The target is an acyl carrier protein from Alphaproteobacteria, one of a family of small proteins that shuttle acyl chains between enzymes.

Target sequence: MNIEEKIRTLITQNVGGVDGNAIPSDAILLEAGLDSLDTATVLLEVQEEFDITLPEGQENDFDTIAKMTKFVSNLLK

The binder is an antibody Fv, starting from: VH: EVQLVESGGGLIQPGGSLRLSCAASGLTISKYDMHWVRQAPGKGLEWVSVLLRSGSTYYADSVKGRFTISRNNSKNTLYLQMNSLRAEDTAIYYCAREEGYILSSWGQGTLVTVSS VL: DIQMTQSPSSVSASVGDRVTITCRASQGVGNLVAWYQQKPGKAPQLLIYAGDFLWSGVPPRFSGSGSGTDFTLTITSLQPEDFASYYCQQSYSYPRLTFGGGTKVEIK

In silico complex, binder last:
Amino acid sequence: MNIEEKIRTLITQNVGGVDGNAIPSDAILLEAGLDSLDTATVLLEVQEEFDITLPEGQENDFDTIAKMTKFVSNLLK
Amino acid sequence: EVQLVESGGGLIQPGGSLRLSCAASGLTISKYDMHWVRQAPGKGLEWVSVLLRSGSTYYADSVKGRFTISRNNSKNTLYLQMNSLRAEDTAIYYCAREEGYILSSWGQGTLVTVSS
Amino acid sequence: DIQMTQSPSSVSASVGDRVTITCRASQGVGNLVAWYQQKPGKAPQLLIYAGDFLWSGVPPRFSGSGSGTDFTLTITSLQPEDFASYYCQQSYSYPRLTFGGGTKVEIK
């Protein structure tokens, strides 16, 4: 399993008109074609896919693919 | 916005029973794993118990068989039933919410003193 | 059980000092270590989570580092509000948690 690849797939699957593979890993998602509902949906899908809880109020720690990948990687054994 | 308020602590003799409550606001308790952590006077933090959002329960060896964690979802309240209390159970008891494998919100604690 | 051996148990320091606190896990715990600050009479508050992520509102003078068995909390310029007790916590054995024994940072 490649964590980054799964996150990019979740973006493609859940955000209409956006190719998750076209987003640079360090791009802020709100600046890369996602709106606030899109980003909330992606974060919910990441929580479901990896069976983790993302802390509320820490959204700036998850606002890029790279940050989400790092966070998920740090939580998995 | 999130508040956890513990109550039910007090002075009790060894062998006695006590039930702690943790009333939550600003979160729905059944959506999170909820923990009890205690701290004896002048000592460090000791994990006590967890109730997973799935309903599963786990306990520290020091309290297993004597303590029972539970919740009432309609009252949004977590409980710790403490039986066969011992002097070493004397502590401030905190309830806490887990997010991302850490305890992100804590109550102020309630003091339990077990003494003759 | 995974033991977390925290050192030192106390440190006397002055405002402006660099303070380093360590935790050693009895086995590898990956990056599943958090750090808490506790002021007298108050509940612990989260500082660092998932190894090195800074909790929102925590000043940047706090940092976490390490992986595997050896973890460090660093305060780069101690402030008056930083005199407190500090605890590491592993969650590798989640749902069971283990705290370090604590480090009290005192004014010199």
């Amino acid at each position: 399993m490649n964590i980054e690849e799964k996150i990019r797939t979740l973006i493609t699957q859940n955000v209409g008109g956006v190719d998750g593979n076209a987003i640079p890993s360090d791009a802020i998602l709100l600046e890369a074609g996602l709106d606030s509902l899109d980003t909330a949906t992606v974060l919910l899908e990441v929580q479901e896919e990896f069976d983790i809880t993302l802390p509320e109020g820490q959204e700036n720690d998850f606002d890029t693919i790279a940050k989400m990948t790092k966070f998920v990687s740090n939580l998995l054994k | 916005e999130v508040q956890l308020v513990e109550s039910g602590g007090g002075l009790i003799q060894p062998g006695g029973s006590l039930r702690l409550s943790c009333a939550a606001s600003g979160l729905t308790i059944s959506k999170y794993d909820m923990h009890w952590v205690r701290q004896a006077p002048g000592k460090g933090l000791e994990w006590v118990s967890v109730l997973l959002r799935s309903g599963s329960t786990y306990y520290a060896d020091s309290v297993k068989g004597r303590f029972t964690i539970s919740r009432n979802n309609s009252k949004n309240t977590l409980y710790l039933q403490m039986n066969s209390l011992r002097a070493e159970d004397t502590a401030i008891y905190y309830c806490a919410r887990e997010e991302g494998y850490i305890l992100s919100s804590w109550g102020q604690g309630t003091l339990v003193t077990v003494s003759s | 059980d995974i033991q977390m051996t925290q050192s030192p148990s106390s440190v006397s320091a002055s405002v402006g000092d660099r303070v380093t606190i360590t935790c050693r896990a009895s086995q590898g715990v990956g990056n599943l270590v958090a750090w808490y600050q506790q002021k007298p009479g108050k509940a612990p508050q989260l500082l660092i989570y998932a190894g090195d992520f800074l909790w929102s509102g925590v000043p940047p003078r706090f940092s976490g580092s390490g992986s595997g068995t050896d973890f460090t909390l660093t305060i780069t310029s101690l402030q008056p509000e930083d005199f407190a007790s500090y605890y590491c916590q592993q969650s590798y054995s989640y749902p069971r948690l283990t705290f370090g024994g604590g480090t009290k940072v005192e004014i010199k």

The site spans a target loop containing Thr53, Pro55, Glu56 and Gln58, the helical residues Asp61, Lys70, Phe71, Asn74 and Leu75, and the terminal Lys77. Numbering is sequential along each chain. All structures and binding effects here are computed, and none has been checked by experiment. Each trial modifies the best design so far, called the reference.

## Trial 1: Three tyrosines and a serine

Problem: Heavy-chain Tyr32 hydrogen-bonds to target Glu56, and heavy-chain Tyr101 touches Leu75. Light-chain Tyr49 contacts target Pro55, Phe71 and Asp61, while light-chain Ser56 bonds through its backbone to Gln58. How does heavy-chain Tyr32→Phe and Tyr101→Asp with light-chain Tyr49→Arg and Ser56→Asn rank?

Solution: Far below the reference in predicted binding. No reliable complex emerges. Placing charges against hydrophobic target residues is a plausible cause, though no change is isolated.

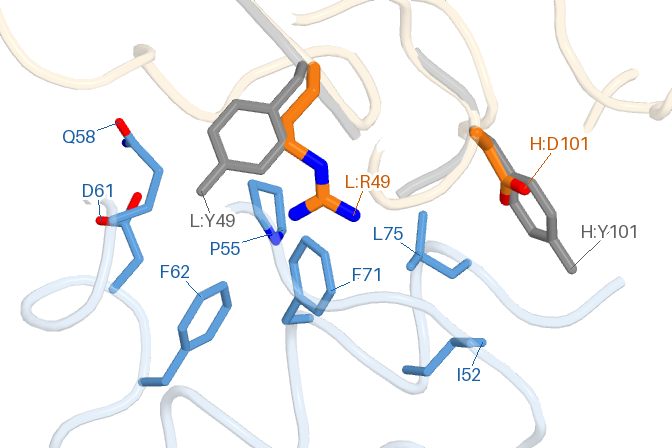
Light-chain Tyr49→Arg and heavy-chain Tyr101→Asp overlaid on the earlier pose near target Pro55, Phe71 and Leu75, with old side chains gray, new ones orange and target residues blue. Only one of the repeated predictions is pictured each time, with dashes for its possible hydrogen bonds; the text follows the consensus of the predictions, so the two can differ.

## Trial 2: A methyl group in CDR-H3

Problem: Heavy-chain Gly100 shares a backbone-to-backbone hydrogen bond with target Thr53. Does Gly100→Ala make the association less stable?

Solution: No, it is predicted to become more stable, and this becomes the reference. Alanine keeps the bond and adds contact with target Pro55 and Phe71, probably filling a small hydrophobic gap.

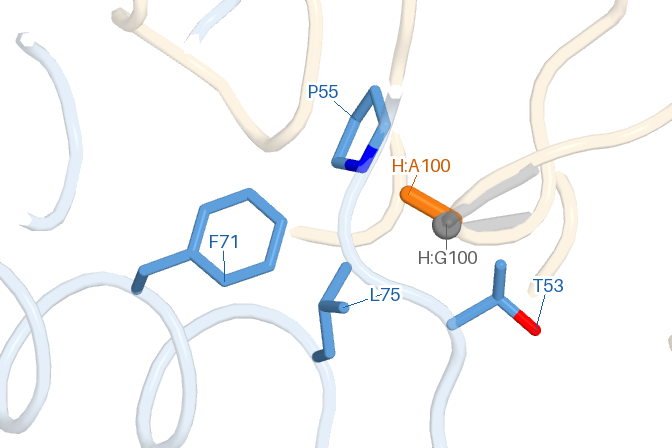
Heavy-chain Gly100→Ala beside target Thr53, Pro55 and Phe71.

## Trial 3: A ring in CDR-L1

Problem: Light-chain Leu32 rests against target Leu75. Does Leu32→Phe hurt binding?

Solution: Yes, predicted binding suffers. The ring reaches target Leu75, Leu76 and Lys77, but heavy-chain Glu99 and Ala100 lose their contacts with Thr53. Extra bulk here may lever the heavy chain off the target loop.

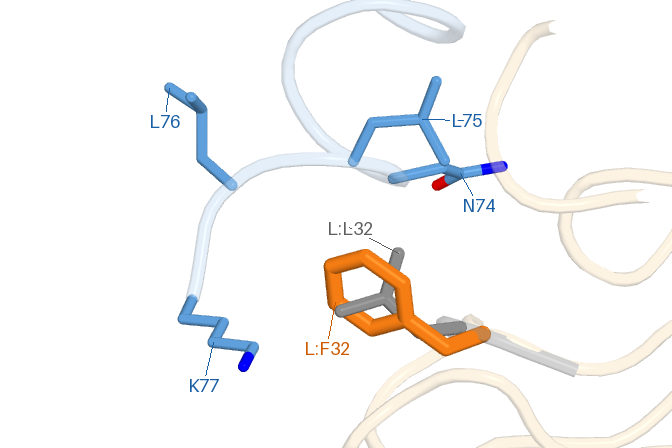
Light-chain Leu32→Phe beside target Leu75, Leu76 and Lys77.

## Trial 4: Charges and amides

Problem: Heavy-chain Arg97 forms a salt bridge with target Glu56. Light-chain Asn31 and Ser56 hydrogen-bond to target Asn74 and Gln58, respectively, and light-chain Leu54 grazes Gln58 and Asp61. Where does heavy-chain Arg97→Asn with light-chain Asn31→Asp, Leu54→Gln and Ser56→Tyr rank?

Solution: Far below the reference, as modeled. Light-chain Gln54 and Tyr56 make backbone bonds to target Gln58, but the salt bridge and position 31's hydrogen bond disappear. Those losses probably contribute.

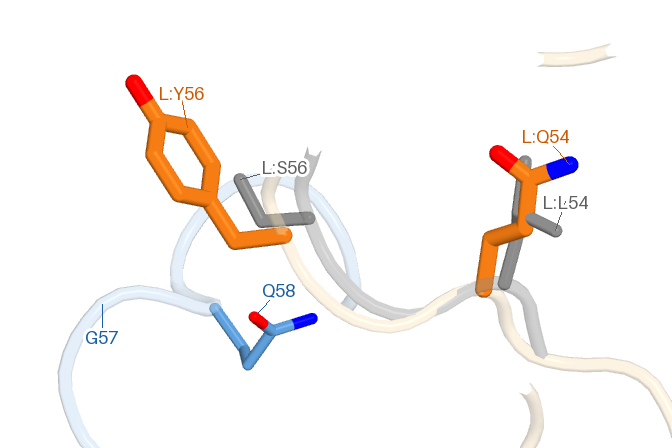
Light-chain Ser56→Tyr and Leu54→Gln near target Gly57 and Gln58.

## Trial 5: An arginine in CDR-L3

Problem: Light-chain Arg96 has no lasting contact with the target. Does Arg96→Leu destabilize the association?

Solution: No, computed stability is about the same. Leucine does not engage the target either, and the reference keeps arginine.

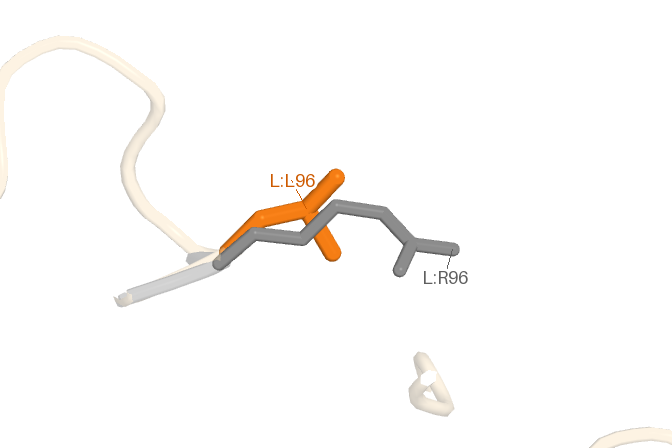
Light-chain Arg96→Leu, with no target residue close enough to draw.

## Trial 6: Around the target loop

Problem: Heavy-chain Tyr32 bonds to target Glu56, while heavy-chain Glu99 bonds to that residue's backbone and touches Thr53 and Pro55. Light-chain Tyr49 meets target Pro55, Asp61 and Phe71, and light-chain Ser56 meets Gln58. Do heavy-chain Tyr32→Gly and Glu99→Asp with light-chain Tyr49→Arg and Ser56→Tyr hurt binding?

Solution: Yes, predicted binding falls sharply, leaving no trustworthy structure. As in Trial 1, heavy-chain Tyr32 and light-chain Tyr49 are both gone, which suggests that one or both matter.

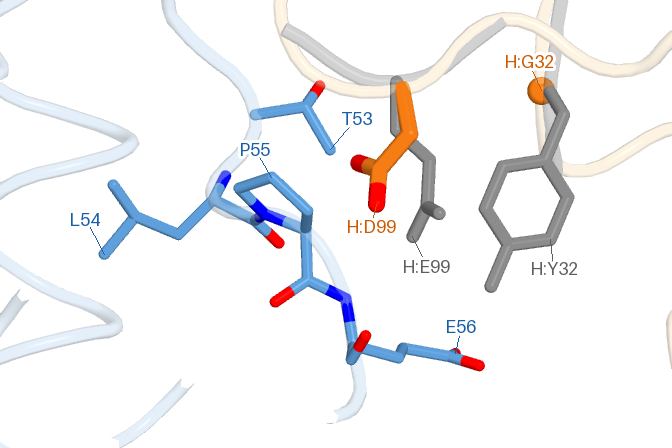
Heavy-chain Glu99→Asp and Tyr32→Gly overlaid on the earlier pose near target Thr53, Pro55 and Glu56.

## Trial 7: Light-chain aromatics

Problem: Light-chain Leu32 and Tyr92 touch target Leu75 and Lys77, respectively. Light-chain Tyr49 and Phe53 together cover target Pro55, Asp61, Lys70 and Phe71. How does the combination Leu32→Phe, Tyr49→His, Phe53→Tyr and Tyr92→Asn rank?

Solution: Far below the reference in predicted binding, with a placement too uncertain to read contacts from. Leu32→Phe is unfavorable alone, and more polar rings around target Phe71 may add to the cost.

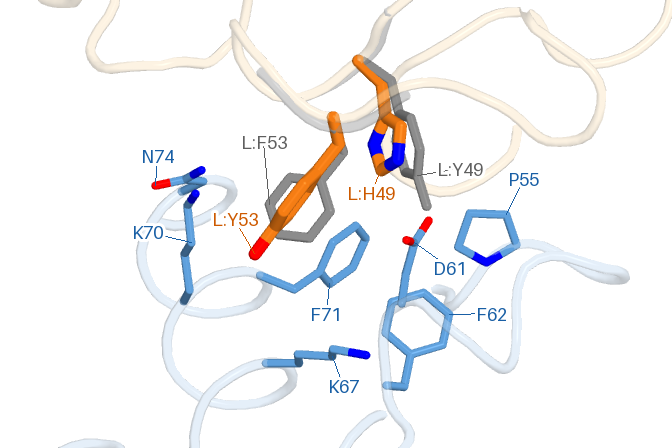
Light-chain Phe53→Tyr and Tyr49→His overlaid on the earlier pose near target Pro55, Asp61, Lys70 and Phe71.

## Trial 8: Proline in CDR-L2

Problem: Light-chain Asp52 forms a salt bridge with target Lys70. Does Asp52→Pro make the association less stable?

Solution: No, modeled stability hardly moves, and Asp52 stays. Proline only brushes target Lys70 and Asn74, while heavy-chain Ala100 gains contact with Leu75. The bridge may be worth little, or the new packing may offset its loss.

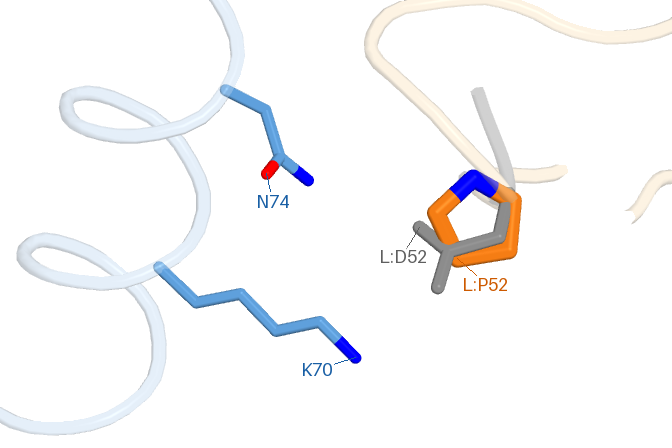
Light-chain Asp52→Pro beside target Lys70 and Asn74.

## Trial 9: A glutamate in CDR-H3

Problem: Heavy-chain Glu99 touches target Thr53 and Pro55 and hydrogen-bonds to the backbone of Glu56, close to that residue's negative charge. Does Glu99→Leu hurt binding?

Solution: Yes, binding is predicted to weaken. Leucine retains only the Pro55 contact. Losing the hydrogen bond and Thr53 contact apparently outweighs any relief from charge repulsion.

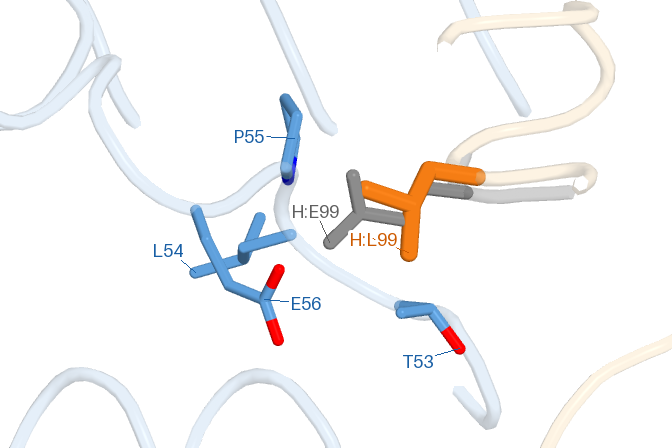
Heavy-chain Glu99→Leu beside target Thr53, Pro55 and Glu56.

## Trial 10: Reshaping CDR-H3

Problem: Heavy-chain Glu99 and Ala100 line the target loop from Thr53 to Glu56, with Ala100 also touching Phe71. Heavy-chain Tyr101 meets target Leu75, and light-chain Trp55 covers Pro55 and Gln58. Where does heavy-chain Glu99→Asn, Ala100→Tyr and Tyr101→His with light-chain Trp55→His rank?

Solution: Far below the reference, by prediction. Heavy-chain Asn99 keeps the bond to the Glu56 backbone, heavy-chain Tyr100 contacts target Pro55, Phe71 and Leu75, and light-chain His55 bonds to Asp61. But the binder shifts: heavy-chain His101 disengages, Arg97 loses its salt bridge, and position 100 loses its backbone bond. Tyrosine may be too large there, though the effects cannot be separated.

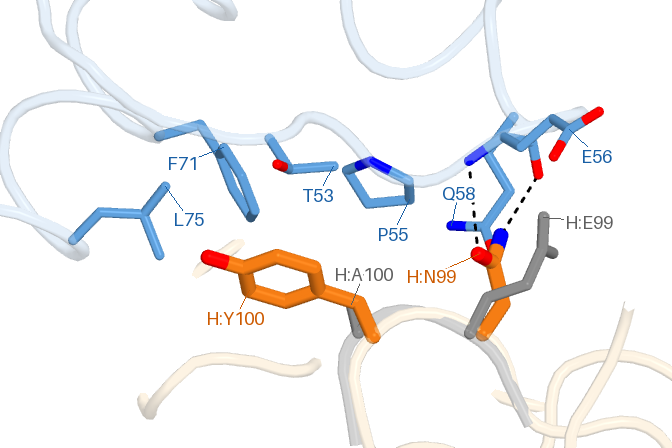
Heavy-chain Glu99→Asn and Ala100→Tyr near target Pro55, Glu56 and Phe71, with the old binder overlaid on the new pose.

## Trial 11: The base of CDR-H3

Problem: Heavy-chain Arg97 pairs with the opposite charge of target Glu56. Does Arg97→Ser destabilize the association?

Solution: Yes, the modeled association is less stable. Serine makes no lasting target contact, and heavy-chain Glu99 loses touch with Thr53, although light-chain Leu32 now reaches Lys77. The missing salt bridge is the likeliest cause.

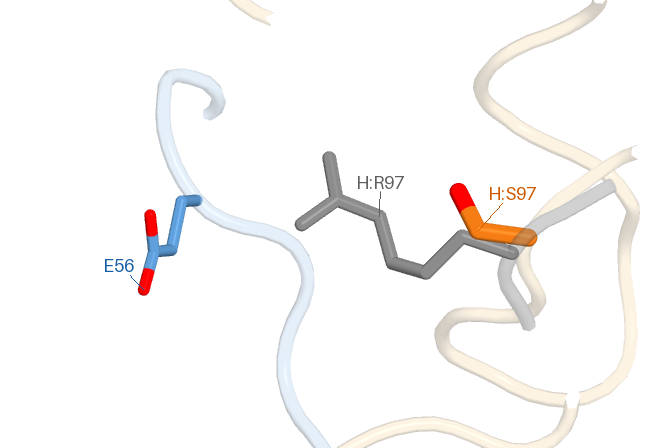
Heavy-chain Arg97→Ser beside target Glu56.

## Trial 12: Around target Asn74

Problem: Light-chain Asn31 touches and hydrogen-bonds to target Asn74. Heavy-chain Ile102 and light-chain Val29 and Gly51 have no consistent target contacts. Does heavy-chain Ile102→Ala with light-chain Val29→Ile, Asn31→Lys and Gly51→Asn hurt binding?

Solution: No, it helps predicted binding, and all four changes enter the reference. Light-chain Lys31 touches Asn74 without the hydrogen bond, and Asn51 grazes it. Heavy-chain Ala102 and light-chain Ile29 remain unengaged. Elsewhere in the light chain, Ala50 gains contact with target Leu75, Asp52 bonds to Asn74, and the Leu54 backbone bonds to Gln58. The changes may together settle CDR-L2 against the target.

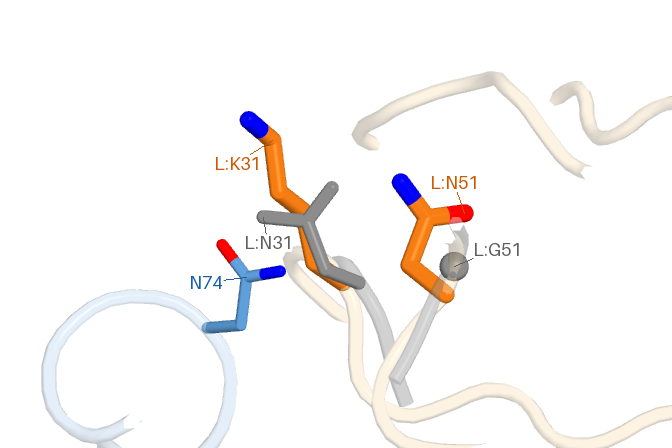
Light-chain Asn31→Lys and Gly51→Asn beside target Asn74.

## Trial 13: Methionine in CDR-L2

Problem: Light-chain Ser56 hydrogen-bonds through its backbone to target Gln58. How does Ser56→Met rank?

Solution: Level with the reference in predicted binding, so serine stays. The bond persists, probably because it needs no particular side chain. Light-chain Tyr49 also gains a bond to Gln58, without evident benefit.

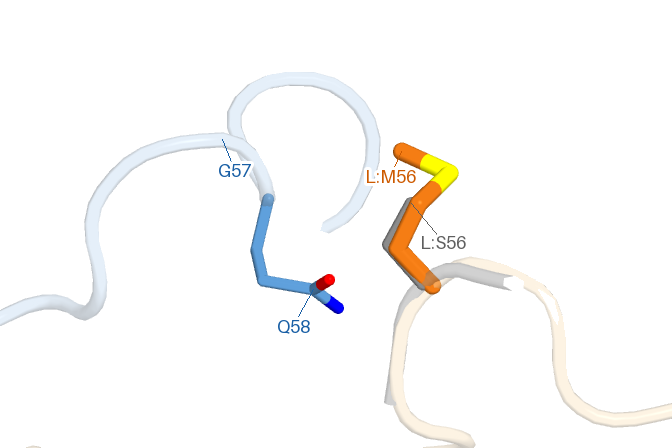
Light-chain Ser56→Met near target Gly57 and Gln58.

## Trial 14: Three isoleucines and a tyrosine

Problem: Heavy-chain Arg53 bonds to target Thr53. Light-chain Leu32 and Ala50 touch target Leu75, with Ala50 also meeting Phe71 and Asn74, and the light-chain Leu54 backbone bonds to Gln58. Does heavy-chain Arg53→Ile with light-chain Leu32→Ile, Ala50→Ile and Leu54→Tyr make the association less stable?

Solution: Yes, much less stable, as computed. Light-chain Ile50 keeps its neighbors but loses the backbone bond to Asn74, while Ile32 and Tyr54 merely skim the target. Heavy-chain Ile53 disengages, and Ala100 loses target Thr53 and Phe71. Crowding at light-chain position 50 is one possible cause.

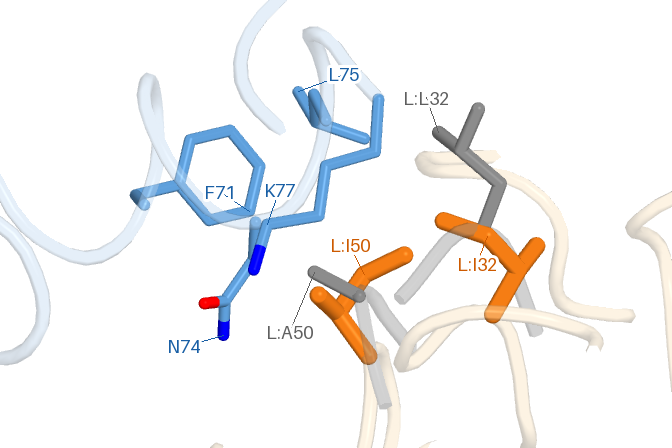
Light-chain Ala50→Ile and Leu32→Ile near target Phe71, Asn74 and Leu75.

## Trial 15: An isoleucine in CDR-H1

Problem: Heavy-chain Ile29 makes no sustained target contact. Does Ile29→Val hurt binding?

Solution: No, predicted binding is essentially unchanged. The chemically similar valine also stays out of the interface, and the reference keeps isoleucine.

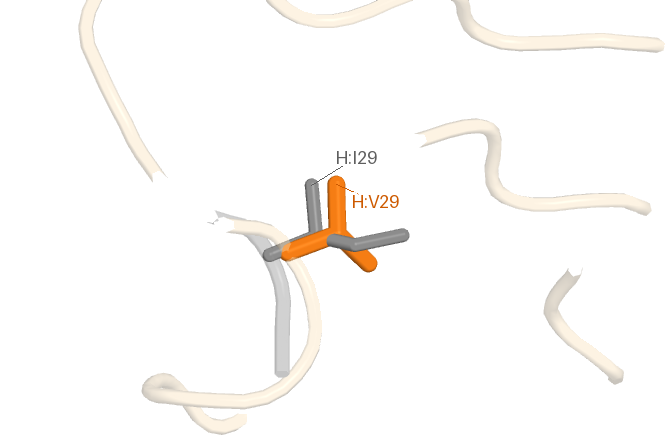
Heavy-chain Ile29→Val, with no target residue near enough to show.

## Trial 16: Both CDR3 loops and CDR-L1

Problem: Heavy-chain Glu99 meets target Pro55 and the Glu56 backbone, and heavy-chain Tyr101 touches Ile52 and Leu75. Light-chain Lys31 and Tyr92 contact target Asn74 and Lys77, respectively. Where does heavy-chain Glu99→Leu and Tyr101→Phe with light-chain Lys31→Arg and Tyr92→Arg rank?

Solution: Far below the reference in predicted binding. In the heavy chain, Leu99 keeps only target Pro55 and Phe101 only Leu75, while Arg97 loses its salt bridge and Ala100 loses Thr53 and Pro55. The new light-chain arginines preserve the old contacts, but Arg92 puts positive charge beside Lys77. Glu99→Leu, unfavorable alone, probably contributes, and repulsion may too.

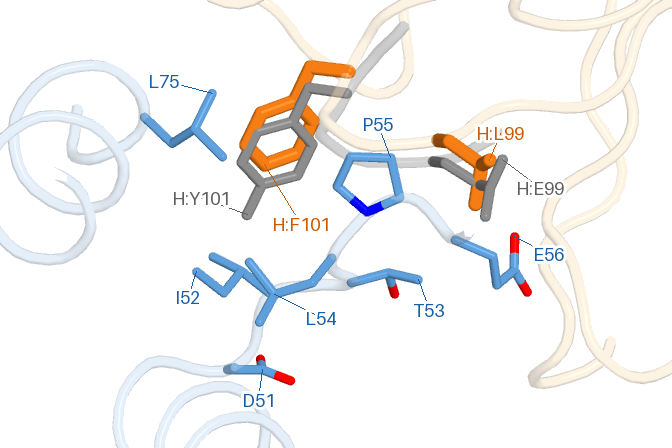
Heavy-chain Glu99→Leu and Tyr101→Phe near target Ile52, Pro55, Glu56 and Leu75.

## What this target wants

The best design comes from Trial 12 and is predicted to bind far better than the start. It carries heavy-chain Gly100→Ala and Ile102→Ala with light-chain Val29→Ile, Asn31→Lys and Gly51→Asn.

Final sequence: VH: EVQLVESGGGLIQPGGSLRLSCAASGLTISKYDMHWVRQAPGKGLEWVSVLLRSGSTYYADSVKGRFTISRNNSKNTLYLQMNSLRAEDTAIYYCAREEAYALSSWGQGTLVTVSS VL: DIQMTQSPSSVSASVGDRVTITCRASQGIGKLVAWYQQKPGKAPQLLIYANDFLWSGVPPRFSGSGSGTDFTLTITSLQPEDFASYYCQQSYSYPRLTFGGGTKVEIK

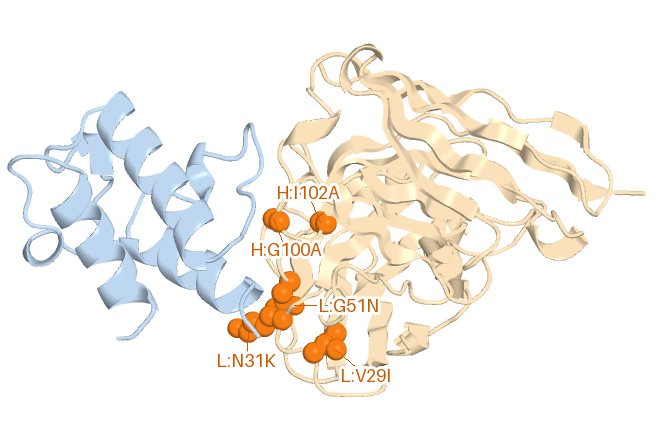
The final complex, with the target pale blue, the binder pale orange and side chains that differ from the start as orange spheres.

The predictions favor a snug hydrophobic fit over target Pro55, Phe71 and Leu75. Single changes support alanine over glycine at heavy-chain position 100 and leucine over phenylalanine at light-chain position 32. Heavy-chain Tyr101 and light-chain Tyr49, Phe53 and Trp55 supply aromatic surfaces alongside the small light-chain Ala50, though the evidence for these comes only from grouped changes.

Along the target loop, the predictions favor polar partners: heavy-chain Arg97 for the charge of Glu56, heavy-chain Glu99 as a hydrogen-bond acceptor for its backbone, and the heavy-chain Ala100 backbone for Thr53. Light-chain positions 52, 56 and 96 and heavy-chain position 29 tolerate the single changes tried. The models argue against removing the partners of Glu56, putting charges in place of the aromatic contacts, and adding bulk that pulls CDR-H3 away from Thr53.